# Side-chain recognition between a minibinder and a Rieske domain protein

The target was a Rieske domain-containing protein from Streptomycetaceae.

Target sequence: MSTAIVQTAMVEVAVGERAVVEVAVGEQWFPVVPYDSLVPGRGVAALVDGEQIALYRDRTGTVHAVGNRDPFSGAYVLSRGLLGSRDGVPVVLSPMYKQAFDLRTGVCLDEDETPDGTPATLPVWPVRTNSPSPQGS

Starting binder sequence: PTEFERLIAELEKEAKSEEDKEILKDIKDFYELRKDPPDMIVNYKGSPTSELEEFKRAMVERAKELLEKVRKKNQ

The predicted pose of the binder on its target:
């Protein structure tokens, strides 16, 4: 009885202390995923307050949130892109045409506009990670 | 074979320029690296399989587009 209760409580506490990635949409911060669930070099698709975002953890541990829609194709595929860098700028390469998008600004490094004349720029959202203190909290 | 696999097989026979072969390699590599479900999808439209299906459809359309380009060049 008591041993099972202790183990259950320990499991819940351990899960509850995972650092959580939050994304700001409008004036509100939304918890999205545990930080340690993000595999460096891969993205996760998420719907956050009506916005379909691609969320990435880069090799430095920084988390980025950009729009999941590729503006050149209209396909919601950027979470499946390839992370890399160009001259120190963190980028994601789209699966569609391999255009590189700056993860900090959403700007396409290869083209200024889509063929229909709209800007080739992804929306970008603020991100923060709420980590437990090393001393606990 | 899947529609994607049939398109790739035709492209392997018909693409001749180094540019088109490199585009074909990119399409194949992205598909193979990314066709599996992610570890987690948070609140995506419906289920993880619907997000994966959207990706697979987009890759099929990309392959069709390249095949049309290649065939126009070969004419």
């Amino acid at each position: 009885m008591s041993t099972a209760i202790v183990q259950t409580a320990m499991v819940e506490v351990a899960v509850g202390e995972r650092a959580v990635v939050e994304v700001a949409v409008g004036e509100q911060w939304f918890p999205v995923v545990p930080y340690d669930s993000l595999v460096p070099g891969r993205g996760v698709a998420a719907l956050v307050d009506g916005e379909q975002i691609a969320l990435y953890r880069d090799r430095t541990g920084t988390v980025h949130a950009v729009g999941n829609r590729d503006p050149f194709s209209g396909a919601y595929v950027l979470s499946r892109g390839l992370l890399g860098s160009r001259d120190g700028v963190p980028v994601v390469l789209s699966p569609m045409y391999k255009q590189a998008f700056d993860l900090r600004t959403g700007v396409c490094l290869d083209e200024d506009e889509t063929p229909d004349g709209t800007p080739a720029t992804l929306p970008v959202w603020p991100v923060r990670t709420n980590s437990p203190s090393p001393q606990g909290s | 074979p899947t529609e994607f696999e049939r398109l790739i097989a035709e492209l392997e026979k018909e693409a001749k320029s180094e540019e088109d072969k490199e585009i074909l390699k990119d399409i194949k590599d992205f598909y193979e690296l990314r066709k599996d479900p992610p570890d987690m999808i948070v609140n995506y439209k419906g289920s993880p399989t619907s997000e994966l299906e959207e990706f697979k459809r987009a890759m099929v359309e990309r392959a069709k587009e390249l095949l049309e380009k290649v065939r126009k060049k070969n004419q």

No binding was measured, and every structure and outcome described here is a computed prediction.

## The binder's loop and third helix

With alanine in place of Asn43 and arginine in place of Glu65, predicted recognition of the target was far poorer than in the starting binder, which served as the first baseline. Asn43 had rested against target Leu47, while Glu65 had touched and hydrogen-bonded to target Tyr97. The variant could not be placed reliably, and the loss could not be assigned to either substitution.

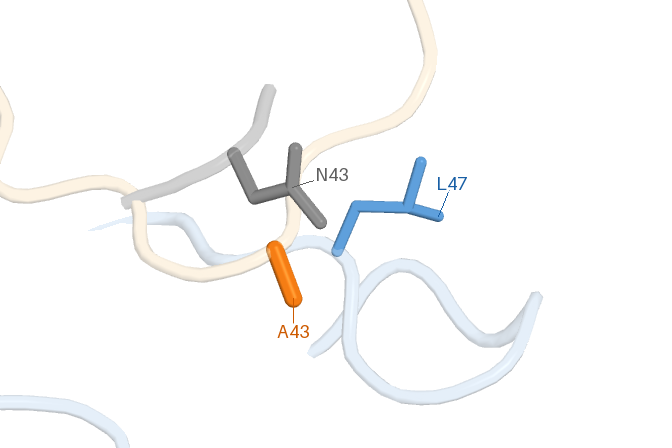
Alanine in place of Asn43 beside target Leu47, with the old side chain gray, the new one orange and the target blue. These views use one predicted model apiece and draw its polar contacts as dashes; the text counts only contacts that most of the models share.

Given threonine in place of Val42 and arginine in place of Glu51, the binder was expected to bind far less strongly. Val42 had nestled among target Val32, Val33 and Ala46, pairing its backbone with target Ala45 and Leu47. Glu51 had formed a salt bridge with target Arg80. No dependable complex emerged, perhaps because a hydroxyl entered a nonpolar patch, because charge attraction became repulsion, or both.

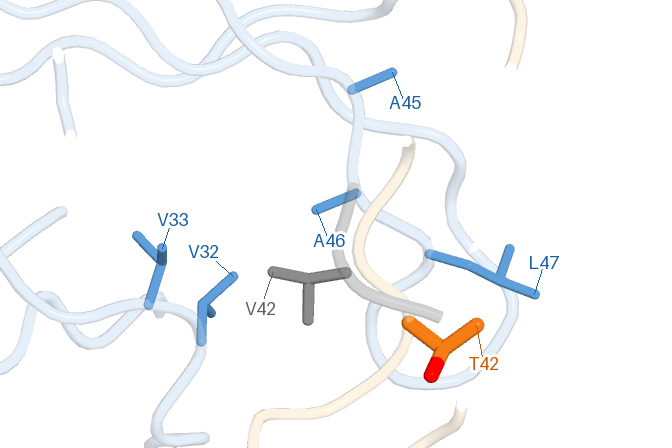
Threonine in place of Val42, with target Val32, Val33, Ala45, Ala46 and Leu47.

Modelling indicated that tyrosine in place of Asn43, with aspartate in place of Phe55, greatly weakened the interface. Asn43 had met target Leu47, and Phe55 had covered target Val77, Arg80 and Pro95. Burying a carboxylate on that surface would probably be costly, although the variant's position was uncertain and neither change was tested alone.

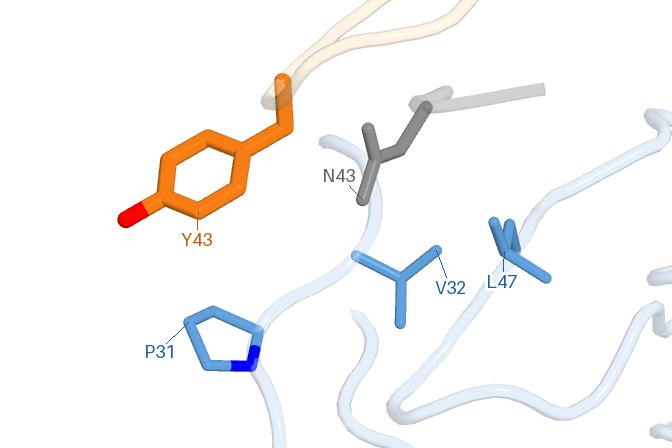
Tyrosine in place of Asn43, laid onto the baseline pose near target Pro31, Val32 and Leu47.

## Around target Arg42 and Arg80

In the variant with alanine in place of Arg34, predicted recognition was greatly improved, and this became the baseline. Arg34, on the binder's second helix, had hydrogen-bonded to the backbone of target Arg80 and Gly81, but lay close to the like charge of target Arg42. Alanine only grazed Arg80, and contacts from binder Phe30 to target Ser94 and binder Glu54 to target Tyr76 disappeared. Relief of repulsion plausibly outweighed these losses.

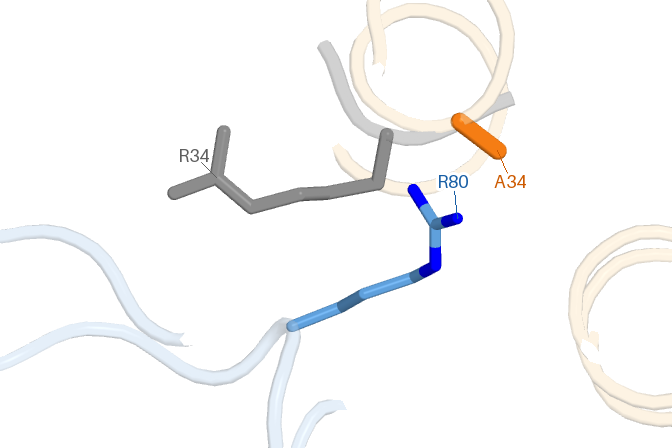
Alanine in place of Arg34 beside target Arg80, with the old binder laid onto the new pose.

With isoleucine in place of Pro37, the binder was expected to bind much less strongly. This loop proline had scarcely reached target Arg42. Isoleucine lay against it, the backbone at binder positions 34 and 37 bonded to target Arg80, and binder Ile41 met target Val33 and Ala46. These added contacts did not explain the result.

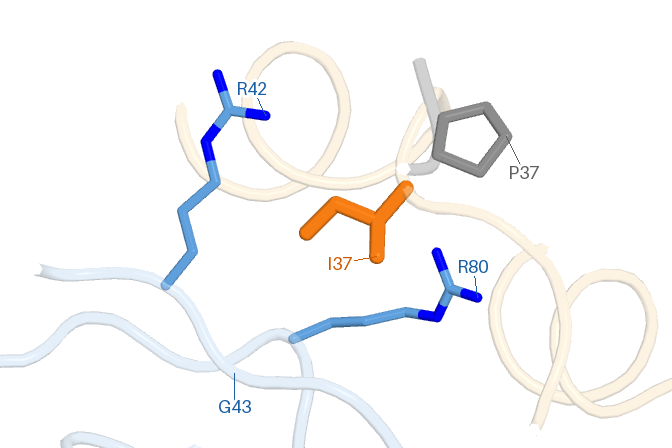
Isoleucine in place of Pro37, with target Arg42, Gly43 and Arg80.

## The target's Pro95 loop and the strands

The model predicted a far weaker interface with leucine in place of Tyr44 and tyrosine in place of Met59. In this baseline, Tyr44 had no persistent partner, while Met59 on the third helix leaned on target Pro95. A rigid ring might have crowded that spot, but no reliable structure was available to separate the two effects.

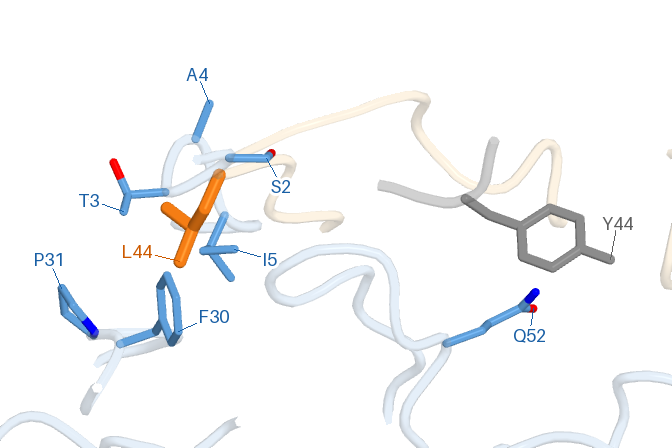
Leucine in place of Tyr44, laid onto the baseline pose near target residues including Ile5, Pro31 and Gln52.

With tyrosine in place of Phe30, computed recognition was far poorer than in the baseline. This ring on the second helix had lain against target Gly81, Leu82 and Pro95. One added hydroxyl left the binder without a convincing placement, suggesting that the site offered it too little room or no polar partner.

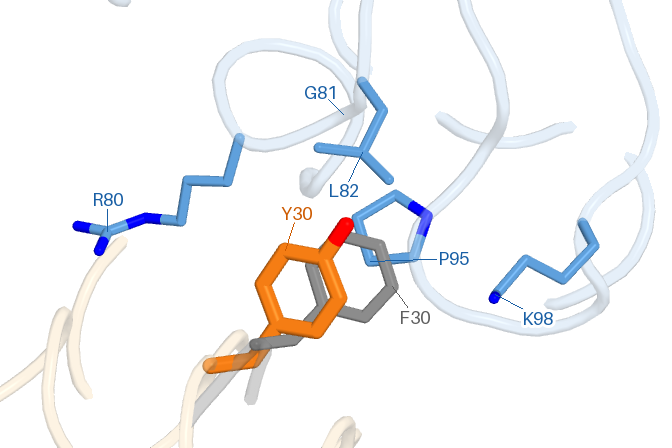
Tyrosine in place of Phe30, with target Arg80, Gly81, Leu82, Pro95 and Lys98.

A binder carrying leucine in place of Asn43 was predicted to bind less strongly. Both side chains only brushed target Leu47, so the contacts offered no explanation for the decline.

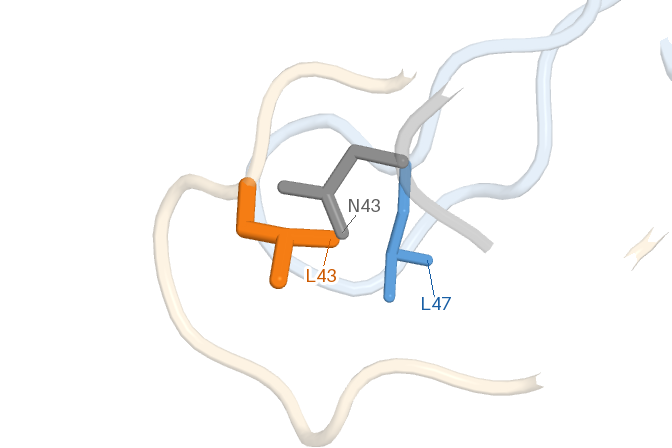
Leucine in place of Asn43 beside target Leu47, with the old binder laid onto the new pose.

According to the model, serine in place of Arg62 and arginine in place of Glu65 severely weakened the interface. Arg62 had hydrogen-bonded to the backbone of target Met96 and lain along both that residue and target Tyr97, the partner of Glu65. The variant had no well-defined binding position, plausibly because two neighbouring holds on the same target loop changed together.

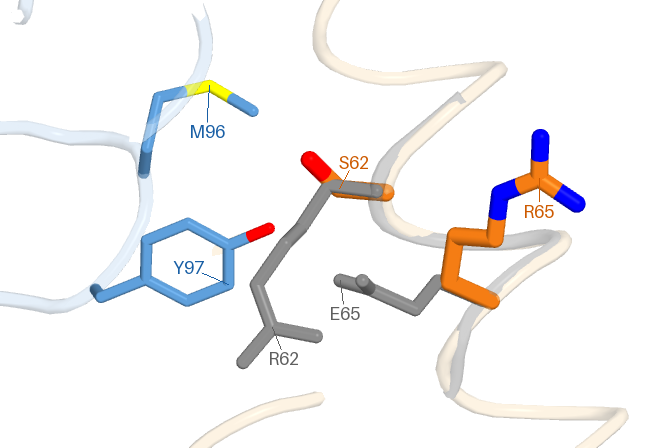
Serine in place of Arg62 and arginine in place of Glu65, laid onto the baseline pose at target Met96 and Tyr97.

## The target's edge from Gly43 to Ala45

With leucine in place of Ala34 and asparagine in place of Asp39, predicted recognition fell far below the baseline. Leucine lost alanine's faint contact with target Arg80, whereas Asn39 bonded to the backbone of target Gly43 from a previously unengaged loop position. Binder Glu51 also gained a hydrogen bond to target Ser79, and binder Ala58 met target Met96. The contacts did not account for so large a loss.

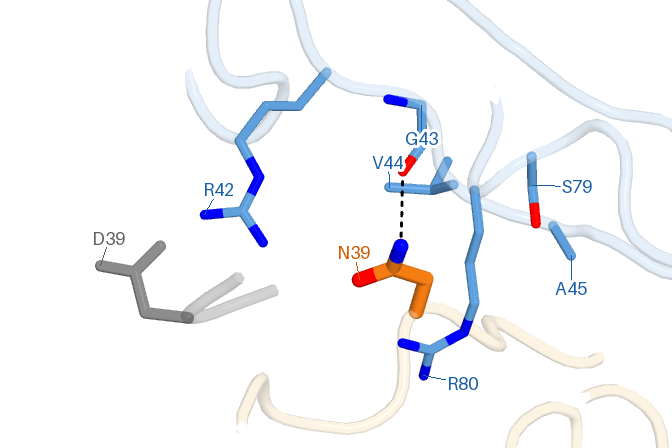
Asparagine in place of Asp39 near target Arg42, Gly43 and Arg80, with the old binder laid onto the new pose.

Given isoleucine in place of Pro37 and glutamine in place of Met40, the binder was expected to bind more strongly, and both substitutions entered the baseline. Met40 had touched target Val33 and Ser37. Glutamine instead lay against target Val44, paired backbones with target Ala45, and hydrogen-bonded to target Arg80 and the target's Gly43 backbone. Binder Ile37 again met target Arg42, the backbone bonds from positions 34 and 37 to target Arg80 reappeared, and binder Phe30 gained target Leu93 and Ser94.

Since Ile37 alone had fared badly, glutamine made the difference in this background, perhaps by settling the loop along the target's polar backbone. Its effect beside Pro37 was not tested.

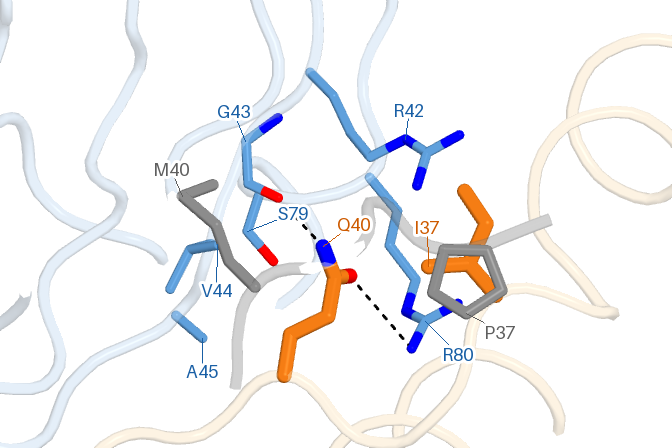
Glutamine in place of Met40 and isoleucine in place of Pro37 near target Arg42 to Ala45 and Arg80, with the old binder laid onto the new pose.

## Target Lys98, Met96 and the rim

Modelling showed a much weaker interface with glutamine in place of Asp26. This residue on the second helix still touched target Lys98 but no longer formed a salt bridge with it. Binder Phe30 also lost that lysine, and binder Arg62 lost target Tyr97 while gaining a bond to the target's Pro95 backbone. Proximity alone apparently could not replace the negative charge.

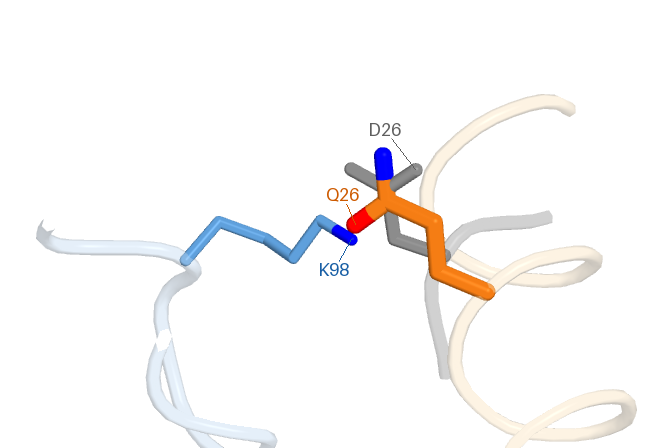
Glutamine in place of Asp26 beside target Lys98.

In the variant with asparagine in place of Asp26 and glutamine in place of Glu51, predicted recognition was far poorer. The two acids had formed salt bridges with target Lys98 and Arg80, respectively. Their amides kept nearly the same shapes yet gave no trustworthy complex, which pointed to a need for charge at one or both positions.

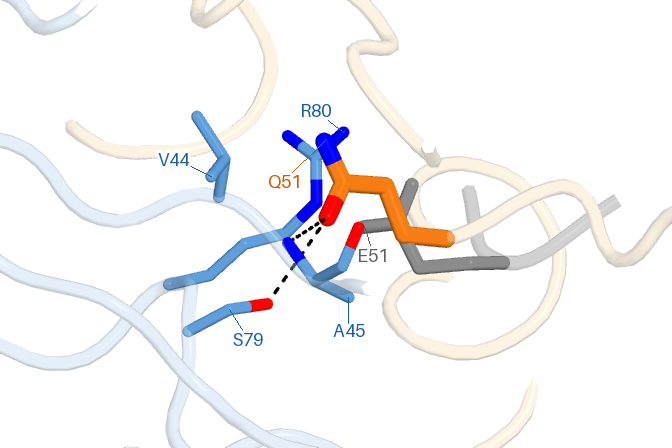
Glutamine in place of Glu51, with target Val44, Ala45, Ser79 and Arg80.

With tyrosine in place of Ala58, the binder was computed to bind far less strongly. The alanine's methyl group had sat against target Met96. No reliable arrangement was found, probably because the third helix approached the target too closely there to admit a large ring.

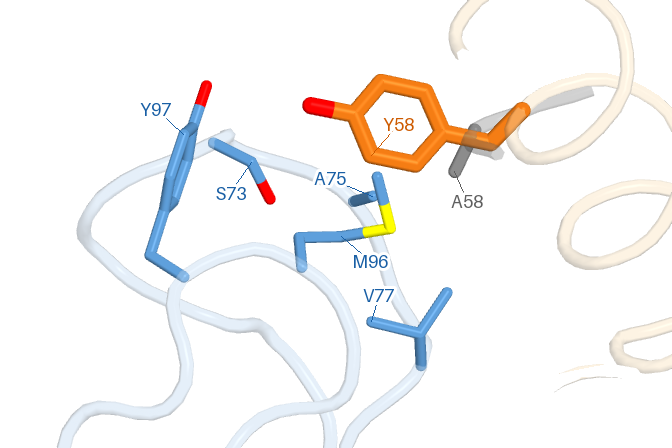
Tyrosine in place of Ala58, with target Ser73, Ala75, Val77, Met96 and Tyr97.

The model indicated that methionine in place of Asp29, with glutamine in place of Tyr44, strengthened the interface, and both were carried into the baseline. Asp29 had lacked a steady partner, and methionine just reached target Leu82. Tyr44 had rested on target Pro31 in the preceding baseline, whereas glutamine skimmed target Leu47. Such light contacts did little to explain the gain, and neither substitution could be credited alone.

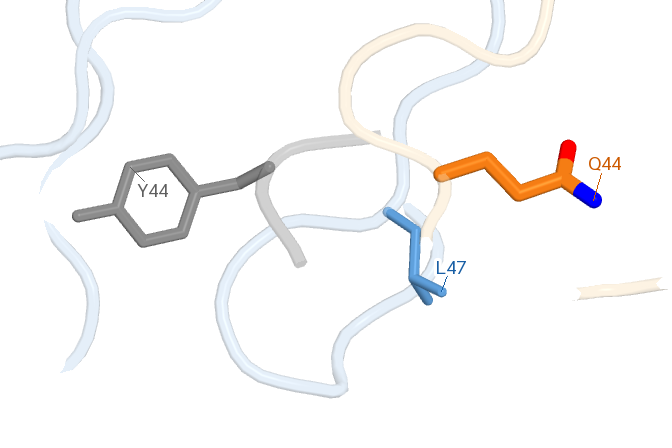
Glutamine in place of Tyr44 beside target Leu47, with the old binder laid onto the new pose.

## The surface from target Arg80 to Tyr97

With glutamine in place of Phe30 and tryptophan in place of Glu65, predicted recognition was much poorer than in the baseline. Phe30 had contacted target Leu82, Leu93, Ser94, Pro95 and Lys98, and Glu65 had bonded to target Tyr97. Losing either the aromatic packing or the carboxylate could explain why the variant found no clear position.

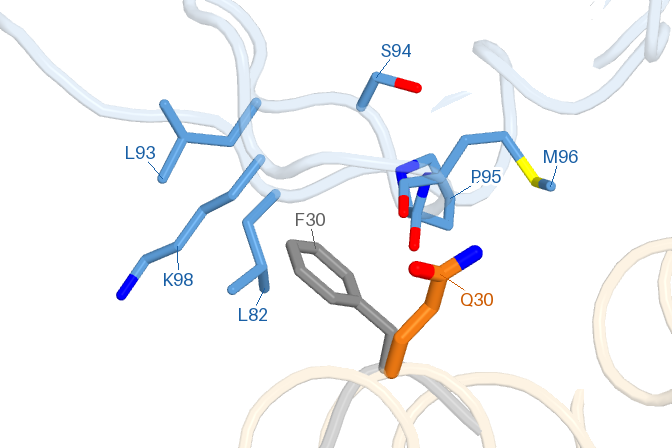
Glutamine in place of Phe30, laid onto the baseline pose near target Leu82, Leu93, Pro95 and Lys98.

A binder with tyrosine in place of Phe30 and alanine in place of Arg62 was expected to bind far more weakly. Its placement was unresolved. Tyrosine had already been unfavorable alone, and alanine presumably could not reproduce arginine's reach to target Tyr97 and the target's Met96 backbone, although its share of the loss remained unknown.

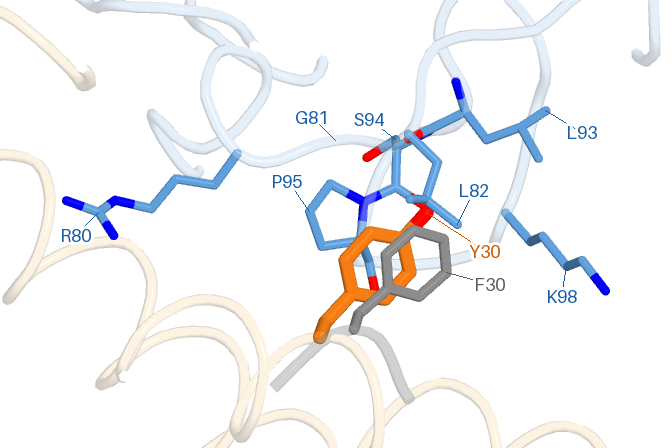
Tyrosine in place of Phe30, laid onto the baseline pose near target Gly81, Leu82, Leu93 and Pro95.

In the model, glutamine in place of Leu52 left the interface about as strong as before, and the baseline kept leucine. Both side chains rested against target Arg80, suggesting that this contact did not require a hydrocarbon. A backbone bond from binder Pro38 to target Arg80 and packing of binder Val42 against target Ala46 vanished without evident cost.

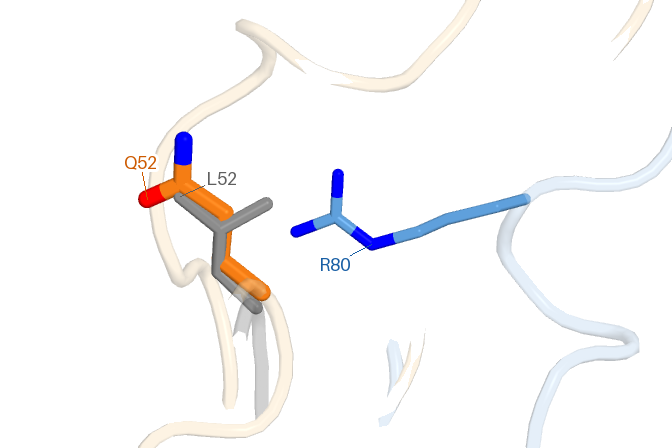
Glutamine in place of Leu52 beside target Arg80.

With leucine in place of Phe30 and arginine in place of Leu52, computed recognition was far poorer. Leucine may have covered the patch around target Leu82 and Pro95 less fully than the ring had, while arginine would have brought like charge to the contact with target Arg80. No credible complex was obtained to distinguish these explanations.

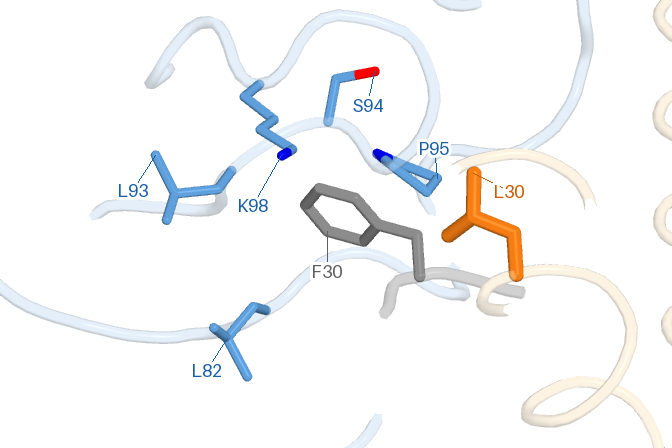
Leucine in place of Phe30, with target Leu82, Leu93, Ser94, Pro95 and Lys98.

## The interface as a whole

The highest-ranked design differed from the start by Met29, Ala34, Ile37, Gln40 and Gln44. It was predicted to bind far better, through a confidently modelled interface.

Final binder sequence: PTEFERLIAELEKEAKSEEDKEILKDIKMFYELAKDIPDQIVNQKGSPTSELEEFKRAMVERAKELLEKVRKKNQ

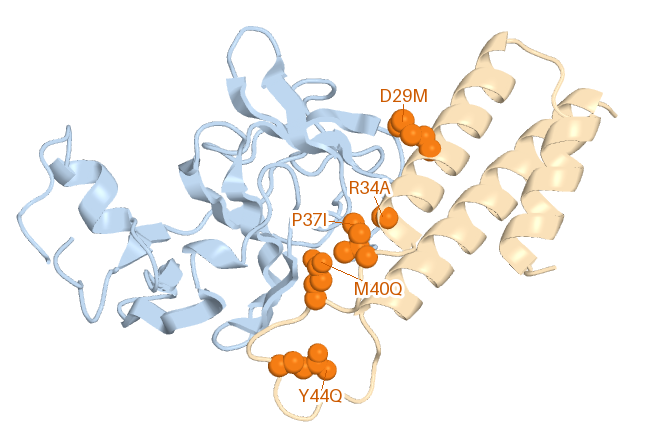
The final complex, with the target pale blue, the binder pale orange and side chains that differ from the start as orange spheres.

On the binder's helices, the predictions favored phenylalanine at position 30 against target Leu82 and Pro95, and an acid at 26 opposite target Lys98. They also favored a small residue at 58 beside target Met96, and alanine over arginine at 34, near the target's arginines. Paired substitutions gave less direct support for binder Glu51 and Phe55 at target Arg80, and for binder Arg62 and Glu65 at target Met96 and Tyr97. Position 52 accepted either leucine or glutamine.

In the binder's loop, the favored arrangement paired the backbone with target Ala45 and Leu47, with a nonpolar Val42 and with Gln40 accompanying Ile37. The predictions argued against Ile37 on its own, leucine at 43, a hydroxyl on the ring at 30, a bulky ring at 58, neutralizing the salt-bridging acids, and placing positive charge near target Arg42 or Arg80.